User: The target is a bacterial Rieske (2Fe-2S) protein: MVNSQYQREFGTWIIRLQDGRFFAMESRCTHLGCTPSWMESQKKFKCPCHGSGYYITGLNFEGPAPRPMDRFKISIAEDGQLQVDKTIKYPGIPGRESNEVYPQSLLKA
The starting binder is an antibody Fv: VH: EVQLLESGGGLVQPGGSLRLSCAASGFLFDIYVMSWVRQAPGKGLEWVSAIEPDDGTTYYADSVKGRFTISRDNSKNTLYLQMNSLRAEDTAVYYCAKQGTYLDYWGQGTLVTVSS VL: DIQMTQSPSSLSASVGDRVTITCRASQSDSNNVNWYQQKPGKAPKLLIYAVSYLRSGVPSRFSGSGSGTDFTLTISSLQPEDFATYYCQQLGSGLRSTFGQGTKVEIK

Folding the sequences together gives this model.
Amino acid sequence: MVNSQYQREFGTWIIRLQDGRFFAMESRCTHLGCTPSWMESQKKFKCPCHGSGYYITGLNFEGPAPRPMDRFKISIAEDGQLQVDKTIKYPGIPGRESNEVYPQSLLKA
Amino acid sequence: EVQLLESGGGLVQPGGSLRLSCAASGFLFDIYVMSWVRQAPGKGLEWVSAIEPDDGTTYYADSVKGRFTISRDNSKNTLYLQMNSLRAEDTAVYYCAKQGTYLDYWGQGTLVTVSS
Amino acid sequence: DIQMTQSPSSLSASVGDRVTITCRASQSDSNNVNWYQQKPGKAPKLLIYAVSYLRSGVPSRFSGSGSGTDFTLTISSLQPEDFATYYCQQLGSGLRSTFGQGTKVEIK
């Protein structure tokens, strides 16, 4: 599930994977900084500027993007809500799944 | 760990049909493109087909289009290749592959022999 | 579709040699060129993706370079375990894929 509620104002998607883990991802294409759209029926992010495609994890699989989209730190706040700390960024590593490189970017609620 | 295990290969006569399966584990199968790649004995690699994760958009090499059908069952983490109207030139080891940024994990392959 | 022409088709080299394998794409379409290694009786293994990025665990003696239509895999100092067949691959627009014909590297 991709939650776009914070995309416009905060440049962030909140994503829940089918196994129940959450992460926060910067809504910024790693090619030249356009904002990709989530294509629900196709289960991919697609950048309108030059056609980069990304899986729900942020891993790039098509187009000119050179690396996965970046993630932010996510945690449970004292009030029990999800909290995103945009001062802590996990940059996508070319060819690597960020779930594997940054297990700390994932939250299981 | 990612594991891909192909099955269903064997000997079949020309004009016959065969269905290959690939059992996947160790990753979220339903979010990735999956592919079949084949290799005829003593020859190079030939891409055969790919399928997108959710809406089932499919792609085929010209050499198999109209004869082969790729499919997936995400509830069973299984990829399939239905091969119809088989010809001698379809004889090959068939590999299942997971597509990360590129084909980053491959199965061991299953041999299909098309011979009278 | 993009065609990938790989050369040479085979080569013989000694341990310690620098080995260079080239791939030429029929069109300058993208920088989505990958290199795979295949040993006899085994499935292919990804070495290099997106022209020049080494997959985790691949020795640093392997490198990739190129742009436009011309791409190169280099082994800076050939080791006994590097004798294998190498394939380039171009992933075109969409999910269509094309492999080069392969280069067999044999030890003298």
Numbering runs sequentially along each chain. Where does the antibody sit?

Advisor: On a site made mostly of loops. The heavy chain meets target Leu17, Lys43, Lys44, Glu97 and the stretch from Tyr55 to Asn60, while the light chain meets Phe61, Pro94 and Gly95. All structures and binding effects here are computed and have not been tested experimentally.

User: Heavy Leu28 rests on target Leu17, and heavy Tyr32 packs against target Tyr55 and Glu97, hydrogen-bonding to the latter. Does predicted binding survive heavy L28M/Y32N intact?

Advisor: No, it weakens sharply, and no reliable pose emerges. Asparagine lacks tyrosine's ring and reach, but either mutation could be responsible. The starting design remains the current lead.

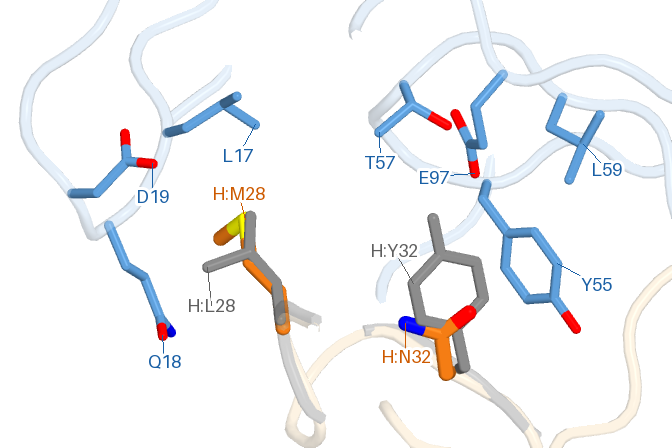
Heavy L28M/Y32N laid onto the earlier pose near target Leu17, Tyr55 and Glu97, with old side chains gray, new ones orange and target residues blue. Here and below, any dashes link polar atoms that lie close in one sampled model; a bond that most other predictions lack is treated as absent in the text.

User: What is the expected effect of heavy Y32H alone, putting another ring against target Tyr55 and Glu97?

Advisor: It is expected to diminish binding greatly, again with no dependable pose. Histidine is smaller and more polar, and probably cannot reproduce tyrosine's combination of packing and hydrogen bonding.

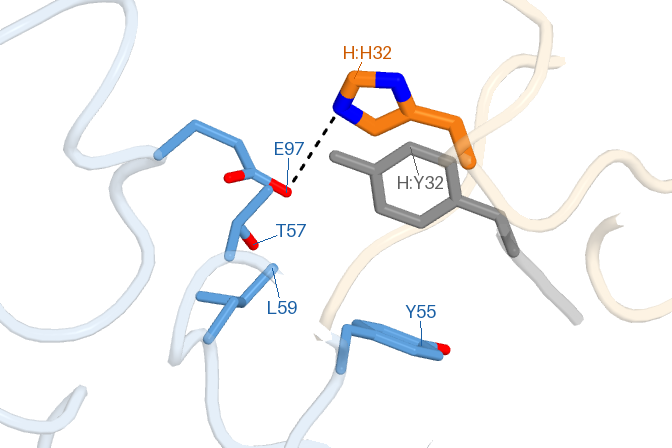
Heavy Y32H beside target Tyr55 and Glu97.

User: Heavy Y32T keeps a hydroxyl, the group tyrosine can offer target Glu97. Is the predicted effect on affinity positive, negative or null?

Advisor: Strongly negative, and the antibody's placement is uncertain. Threonine holds its hydroxyl close to the backbone, likely too far from Glu97, and has no ring to lay against target Tyr55.

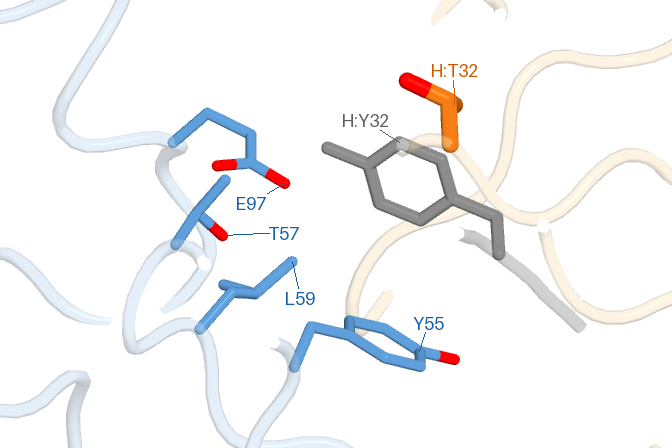
Heavy Y32T near target Tyr55, Leu59 and Glu97.

User: Heavy Y32V/G100E replaces that tyrosine and a CDR-H3 glycine that grazes target Tyr55, Leu59, Asn60 and Phe61. Is it a predicted upgrade or downgrade?

Advisor: A large downgrade, with no trustworthy pose. Valine gives up the ring and hydroxyl, while glutamate adds bulk and charge near hydrophobic target residues. Either could do the damage.

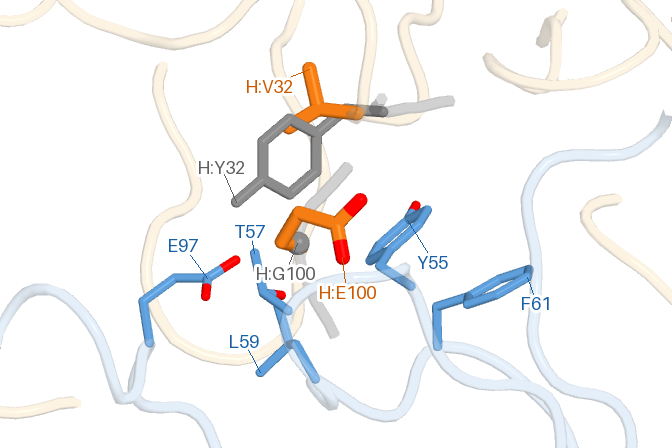
Heavy Y32V/G100E laid onto the earlier pose, with target Tyr55, Leu59, Phe61 and Glu97.

User: Heavy Asp54, in CDR-H2, lies against target Lys43. Categorise heavy D54T: is it predicted to be affinity-enhancing, affinity-reducing or affinity-neutral?

Advisor: Affinity-enhancing, and this variant becomes the current lead. Thr54 packs against target Gln42 as well as Lys43, and heavy Gly100 gains a backbone hydrogen bond to target Tyr55. The aspartate makes no salt bridge with the lysine, so a neutral side chain with a methyl group plausibly packs better at little cost.

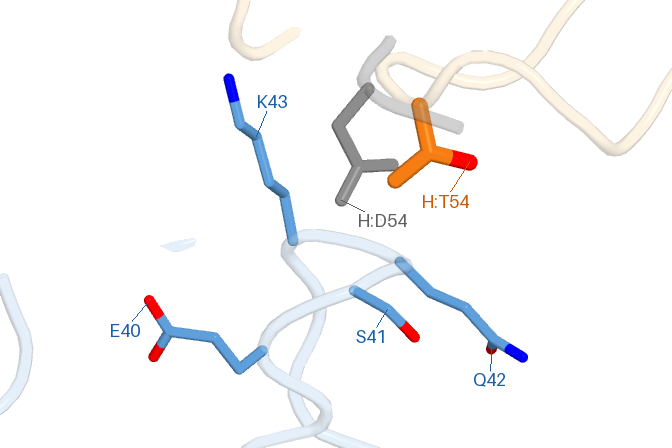
Heavy D54T beside target Gln42 and Lys43.

User: Heavy Gln99 and Gly100 both make backbone hydrogen bonds to target Tyr55. Does modelled binding come through heavy Q99F/G100I intact?

Advisor: No, it weakens greatly. Phe99 keeps its bond, but Ile100 exchanges its own for packing on target Leu59. Heavy Thr101 loses its hydrogen bond to the target Asn60 backbone, and heavy Leu28 leaves target Gln18. The added bulk may displace the loop, though the two mutations cannot be separated.

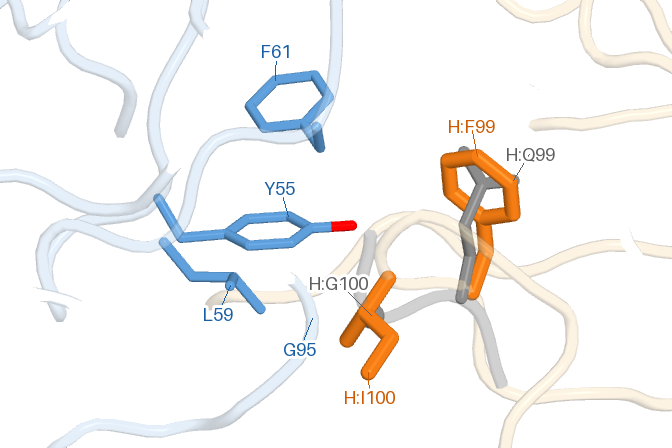
Heavy Q99F/G100I with target Tyr55, Leu59 and Phe61.

User: What is the expected effect of heavy Q99R with light G92L? Gln99 has that backbone bond to target Tyr55, and light Gly92 has no lasting target contact.

Advisor: They are expected to enhance binding greatly, and both enter the current lead. Arg99 keeps the Tyr55 bond and adds one to the target Phe61 backbone, although heavy Thr54 loses touch with target Gln42. Light Leu92 still has no lasting contact. Arginine's long reach and hydrogen-bond donors offer a plausible explanation, but leucine might help indirectly by shaping CDR-L3.

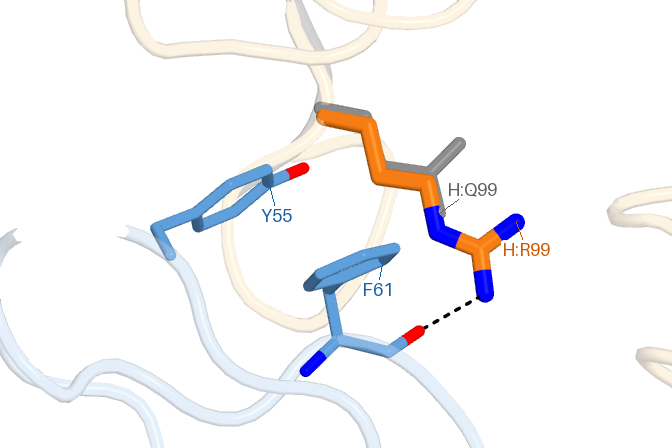
Heavy Q99R with target Tyr55 and Phe61.

User: Light Ser56 only brushes target Arg96. Is the predicted effect of light S56E on affinity positive, negative or null?

Advisor: Essentially null, so the current lead keeps serine. Glu56 does form a salt bridge with Arg96. Such a pair may gain little if it is exposed, because water already solvates both charges well.

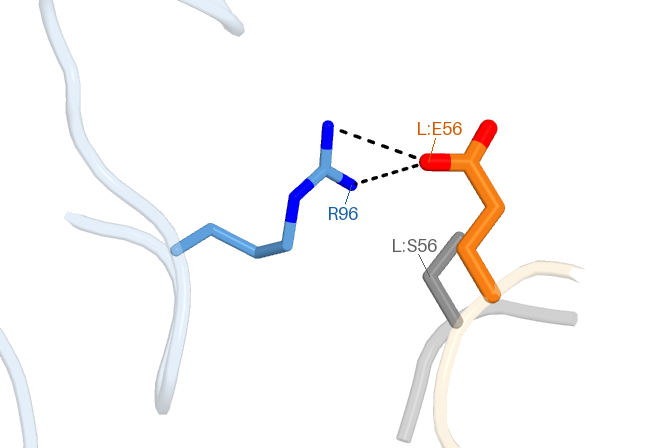
Light S56E beside target Arg96.

User: In the current lead, heavy Gly100 bonds to target Tyr55 through its backbone. Is heavy G100K an upgrade or a downgrade for predicted binding?

Advisor: A large downgrade. Lys100 packs on target Leu59, and heavy Tyr102 gains a hydrogen bond to the target Gly95 backbone, but position 100 loses its Tyr55 bond. Making room for a side chain probably shifts CDR-H3.

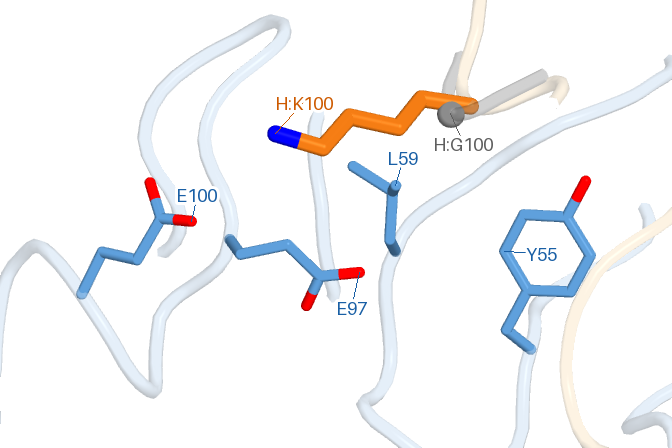
Heavy G100K among target Tyr55, Leu59 and Glu97.

User: Heavy Thr54 now packs on target Lys43 and hydrogen-bonds to the target Ser41 backbone, while heavy Gly100 holds Tyr55. Which predicted affinity category fits heavy T54D/G100N?

Advisor: Strongly affinity-reducing. Asp54 merely skims Ser41. Asn100 packs on target Leu59 and bonds to the target Gly95 backbone, but no longer to Tyr55. Both probably contribute, since this undoes a favorable mutation and also replaces the glycine.

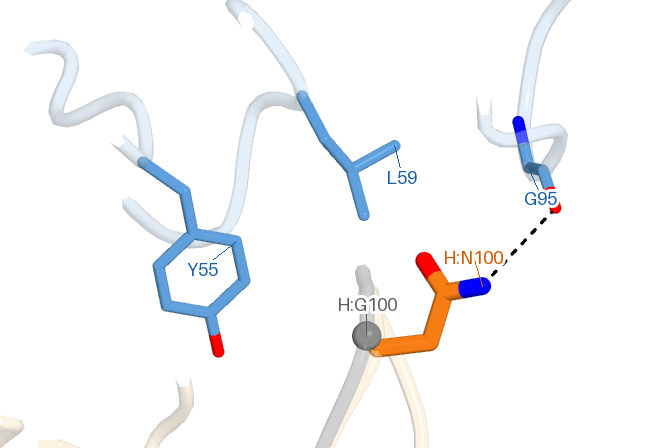
Heavy G100N with target Tyr55, Leu59 and Gly95.

User: Heavy Val33 packs on target Tyr55 and Phe61 and makes a backbone hydrogen bond to Tyr55. Does predicted binding survive heavy V33A?

Advisor: Yes, and it improves, so Ala33 joins the current lead. It keeps both interactions with Tyr55 and gives up Phe61, while heavy Thr54 regains target Gln42. The contacts do not fully explain the gain, but a smaller side chain may let the heavy loops settle more comfortably around Tyr55.

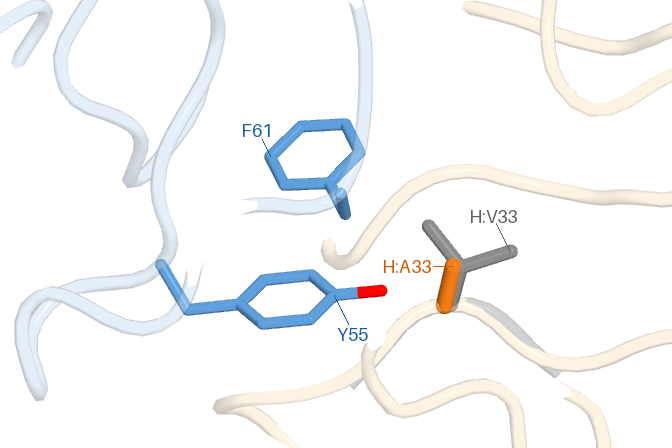
Heavy V33A beside target Tyr55 and Phe61.

User: Heavy Gly100 now only lightly touches target Tyr55, Leu59, Asn60 and Phe61. What should heavy G100L be expected to do?

Advisor: Diminish binding greatly. Leu100 packs on target Leu59, and heavy Tyr102 bonds to the target Gly95 backbone. However, heavy Thr101 trades its hydrogen bond to target Asn60 for simple packing, and heavy Ile31 loses target Tyr55 and Thr57. The new hydrophobic contact seems to come at the expense of the surrounding fit.

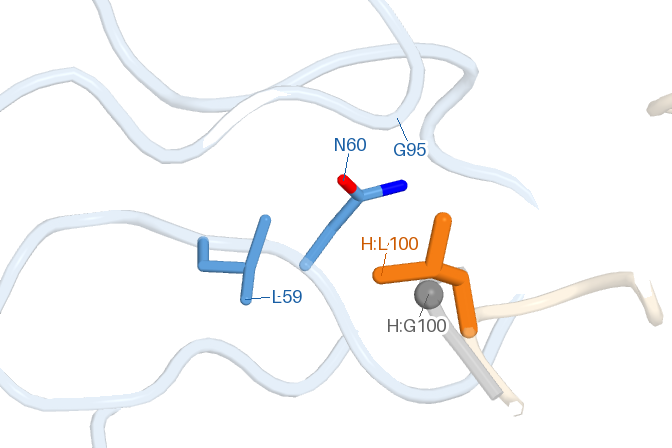
Heavy G100L near target Leu59, Asn60 and Gly95, with the old binder laid onto the new pose.

User: Heavy G100R puts arginine in place of the same lightly touching glycine. Is the computed effect on affinity positive, negative or null?

Advisor: Strongly negative. The arginine packs on target Leu59 and Glu97 and forms a salt bridge with target Glu100. Heavy Thr54 and Tyr102 also gain hydrogen bonds to the target backbone, at Ser41 and Gly95 respectively. These gains do not explain the result; the loop may need glycine's small size or unusual backbone freedom.

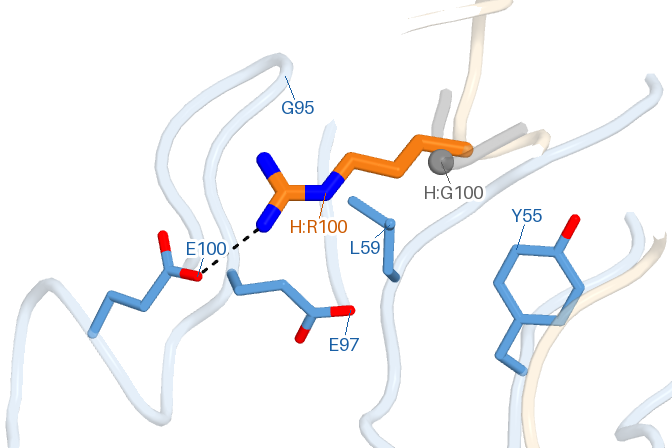
Heavy G100R with target Leu59, Glu97 and Glu100.

User: And heavy G100D, a short acidic residue where the glycine skims target Tyr55 and Leu59: a predicted upgrade or downgrade?

Advisor: A large downgrade, with no reliable pose. Burying a carboxylate there could be costly, but hydrophobic and positive side chains also fare badly, so losing glycine is the likelier common cause.

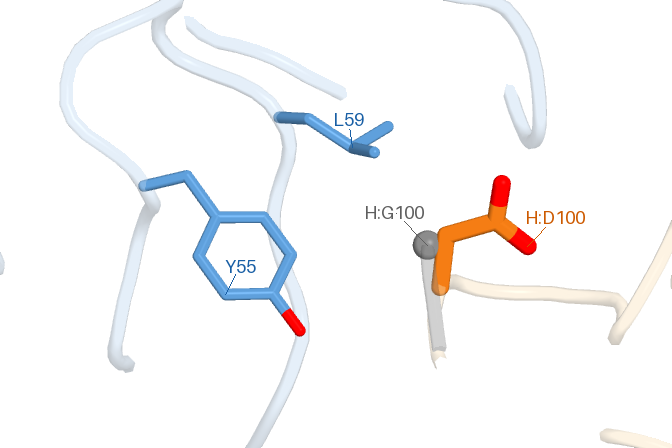
Heavy G100D near target Tyr55 and Leu59.

User: Heavy Asp30 hydrogen-bonds to target Gln18, and heavy Tyr32 still engages target Tyr55 and Glu97. Categorise the predicted effect of heavy D30Q/Y32L on affinity.

Advisor: Strongly affinity-reducing, with no well-defined pose. Leucine offers hydrophobic bulk but no hydrogen bond to Glu97. Given the other Tyr32 variants, losing tyrosine may be enough, which leaves the effect of Gln30 unknown.

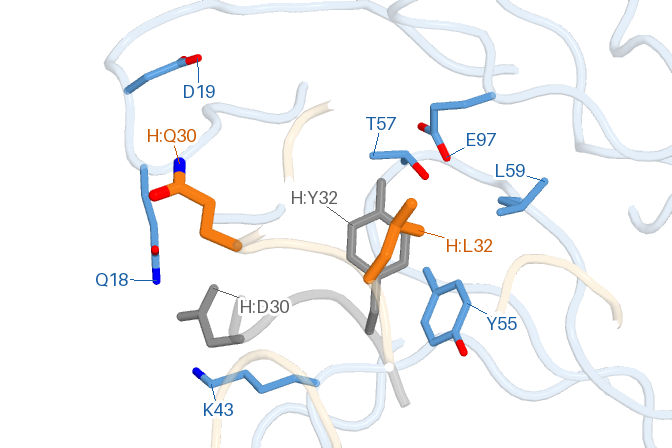
Heavy D30Q/Y32L with target Gln18, Tyr55 and Glu97.

User: Heavy Pro53 packs against target Tyr55, which heavy Gly100 also brushes. Does modelled binding survive heavy P53V/G100V intact?

Advisor: No, it weakens severely, and the pose is too uncertain to interpret. Replacing the glycine could account for that, so this variant says little about valine at 53.

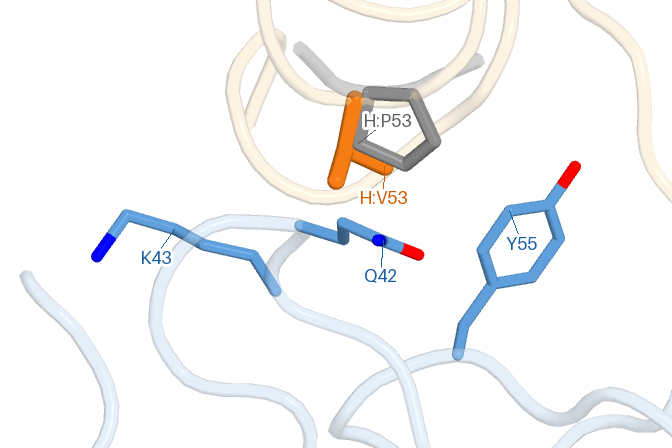
Heavy P53V with target Gln42, Lys43 and Tyr55.

User: What is the expected effect of heavy P53S alone, with serine replacing the ring that lies on target Tyr55?

Advisor: It is expected to diminish binding. Ser53 hydrogen-bonds to target Lys44, and heavy Glu52 no longer sits close to the like charge of target Glu62. But Tyr55 loses the packing of both Pro53 and heavy Ala33, and heavy Ile31 leaves target Thr57. Proline probably provides a nonpolar surface while stiffening CDR-H2.

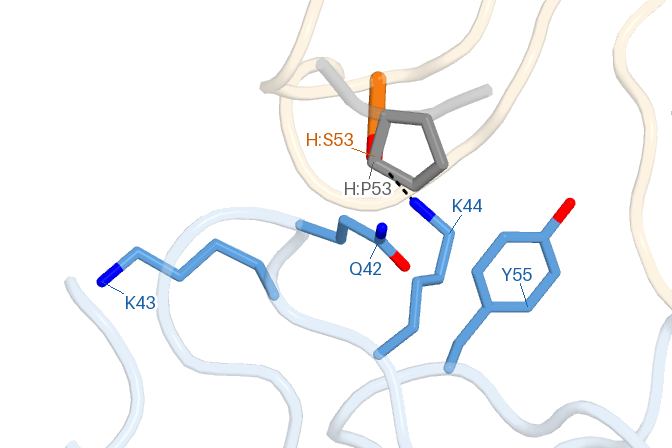
Heavy P53S with target Lys43, Lys44 and Tyr55.

User: Which design comes out best overall?

Advisor: The current lead, carrying heavy V33A/D54T/Q99R and light G92L. It is predicted to bind far better than the starting design, and its interface is modelled with confidence.

Its sequence is: VH: EVQLLESGGGLVQPGGSLRLSCAASGFLFDIYAMSWVRQAPGKGLEWVSAIEPTDGTTYYADSVKGRFTISRDNSKNTLYLQMNSLRAEDTAVYYCAKRGTYLDYWGQGTLVTVSS VL: DIQMTQSPSSLSASVGDRVTITCRASQSDSNNVNWYQQKPGKAPKLLIYAVSYLRSGVPSRFSGSGSGTDFTLTISSLQPEDFATYYCQQLLSGLRSTFGQGTKVEIK

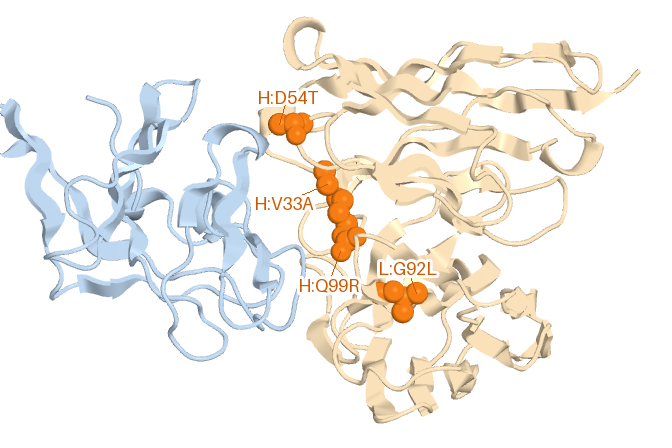
The whole final complex, with the target pale blue, the binder pale orange and side chains that differ from the start as orange spheres.

User: What does this target want from a binder?

Advisor: The predictions favor a close fit around target Tyr55, with packing from heavy Ile31, Tyr32, Ala33 and Pro53 and backbone hydrogen bonds from heavy 33 and 99. They favor tyrosine at heavy 32, where it also reaches target Glu97, a small side chain at 33, rigid proline at 53 and neutral threonine at 54. In CDR-H3 they favor glycine at 100 and arginine at 99, which reaches the target Phe61 backbone, though its benefit is only seen together with light Leu92.

The best model also keeps heavy Glu52 paired with target Lys44, heavy Thr101 bonded to target Asn60, light Tyr49 and Tyr53 against target Pro94, and light Leu95 on target Phe61. No variant tests those residues.

The predictions argue against replacing heavy Tyr32, adding a side chain at heavy 100, or trading the packing on Tyr55 for a polar contact. On this surface, an extra salt bridge or hydrogen bond does not by itself bring better predicted binding.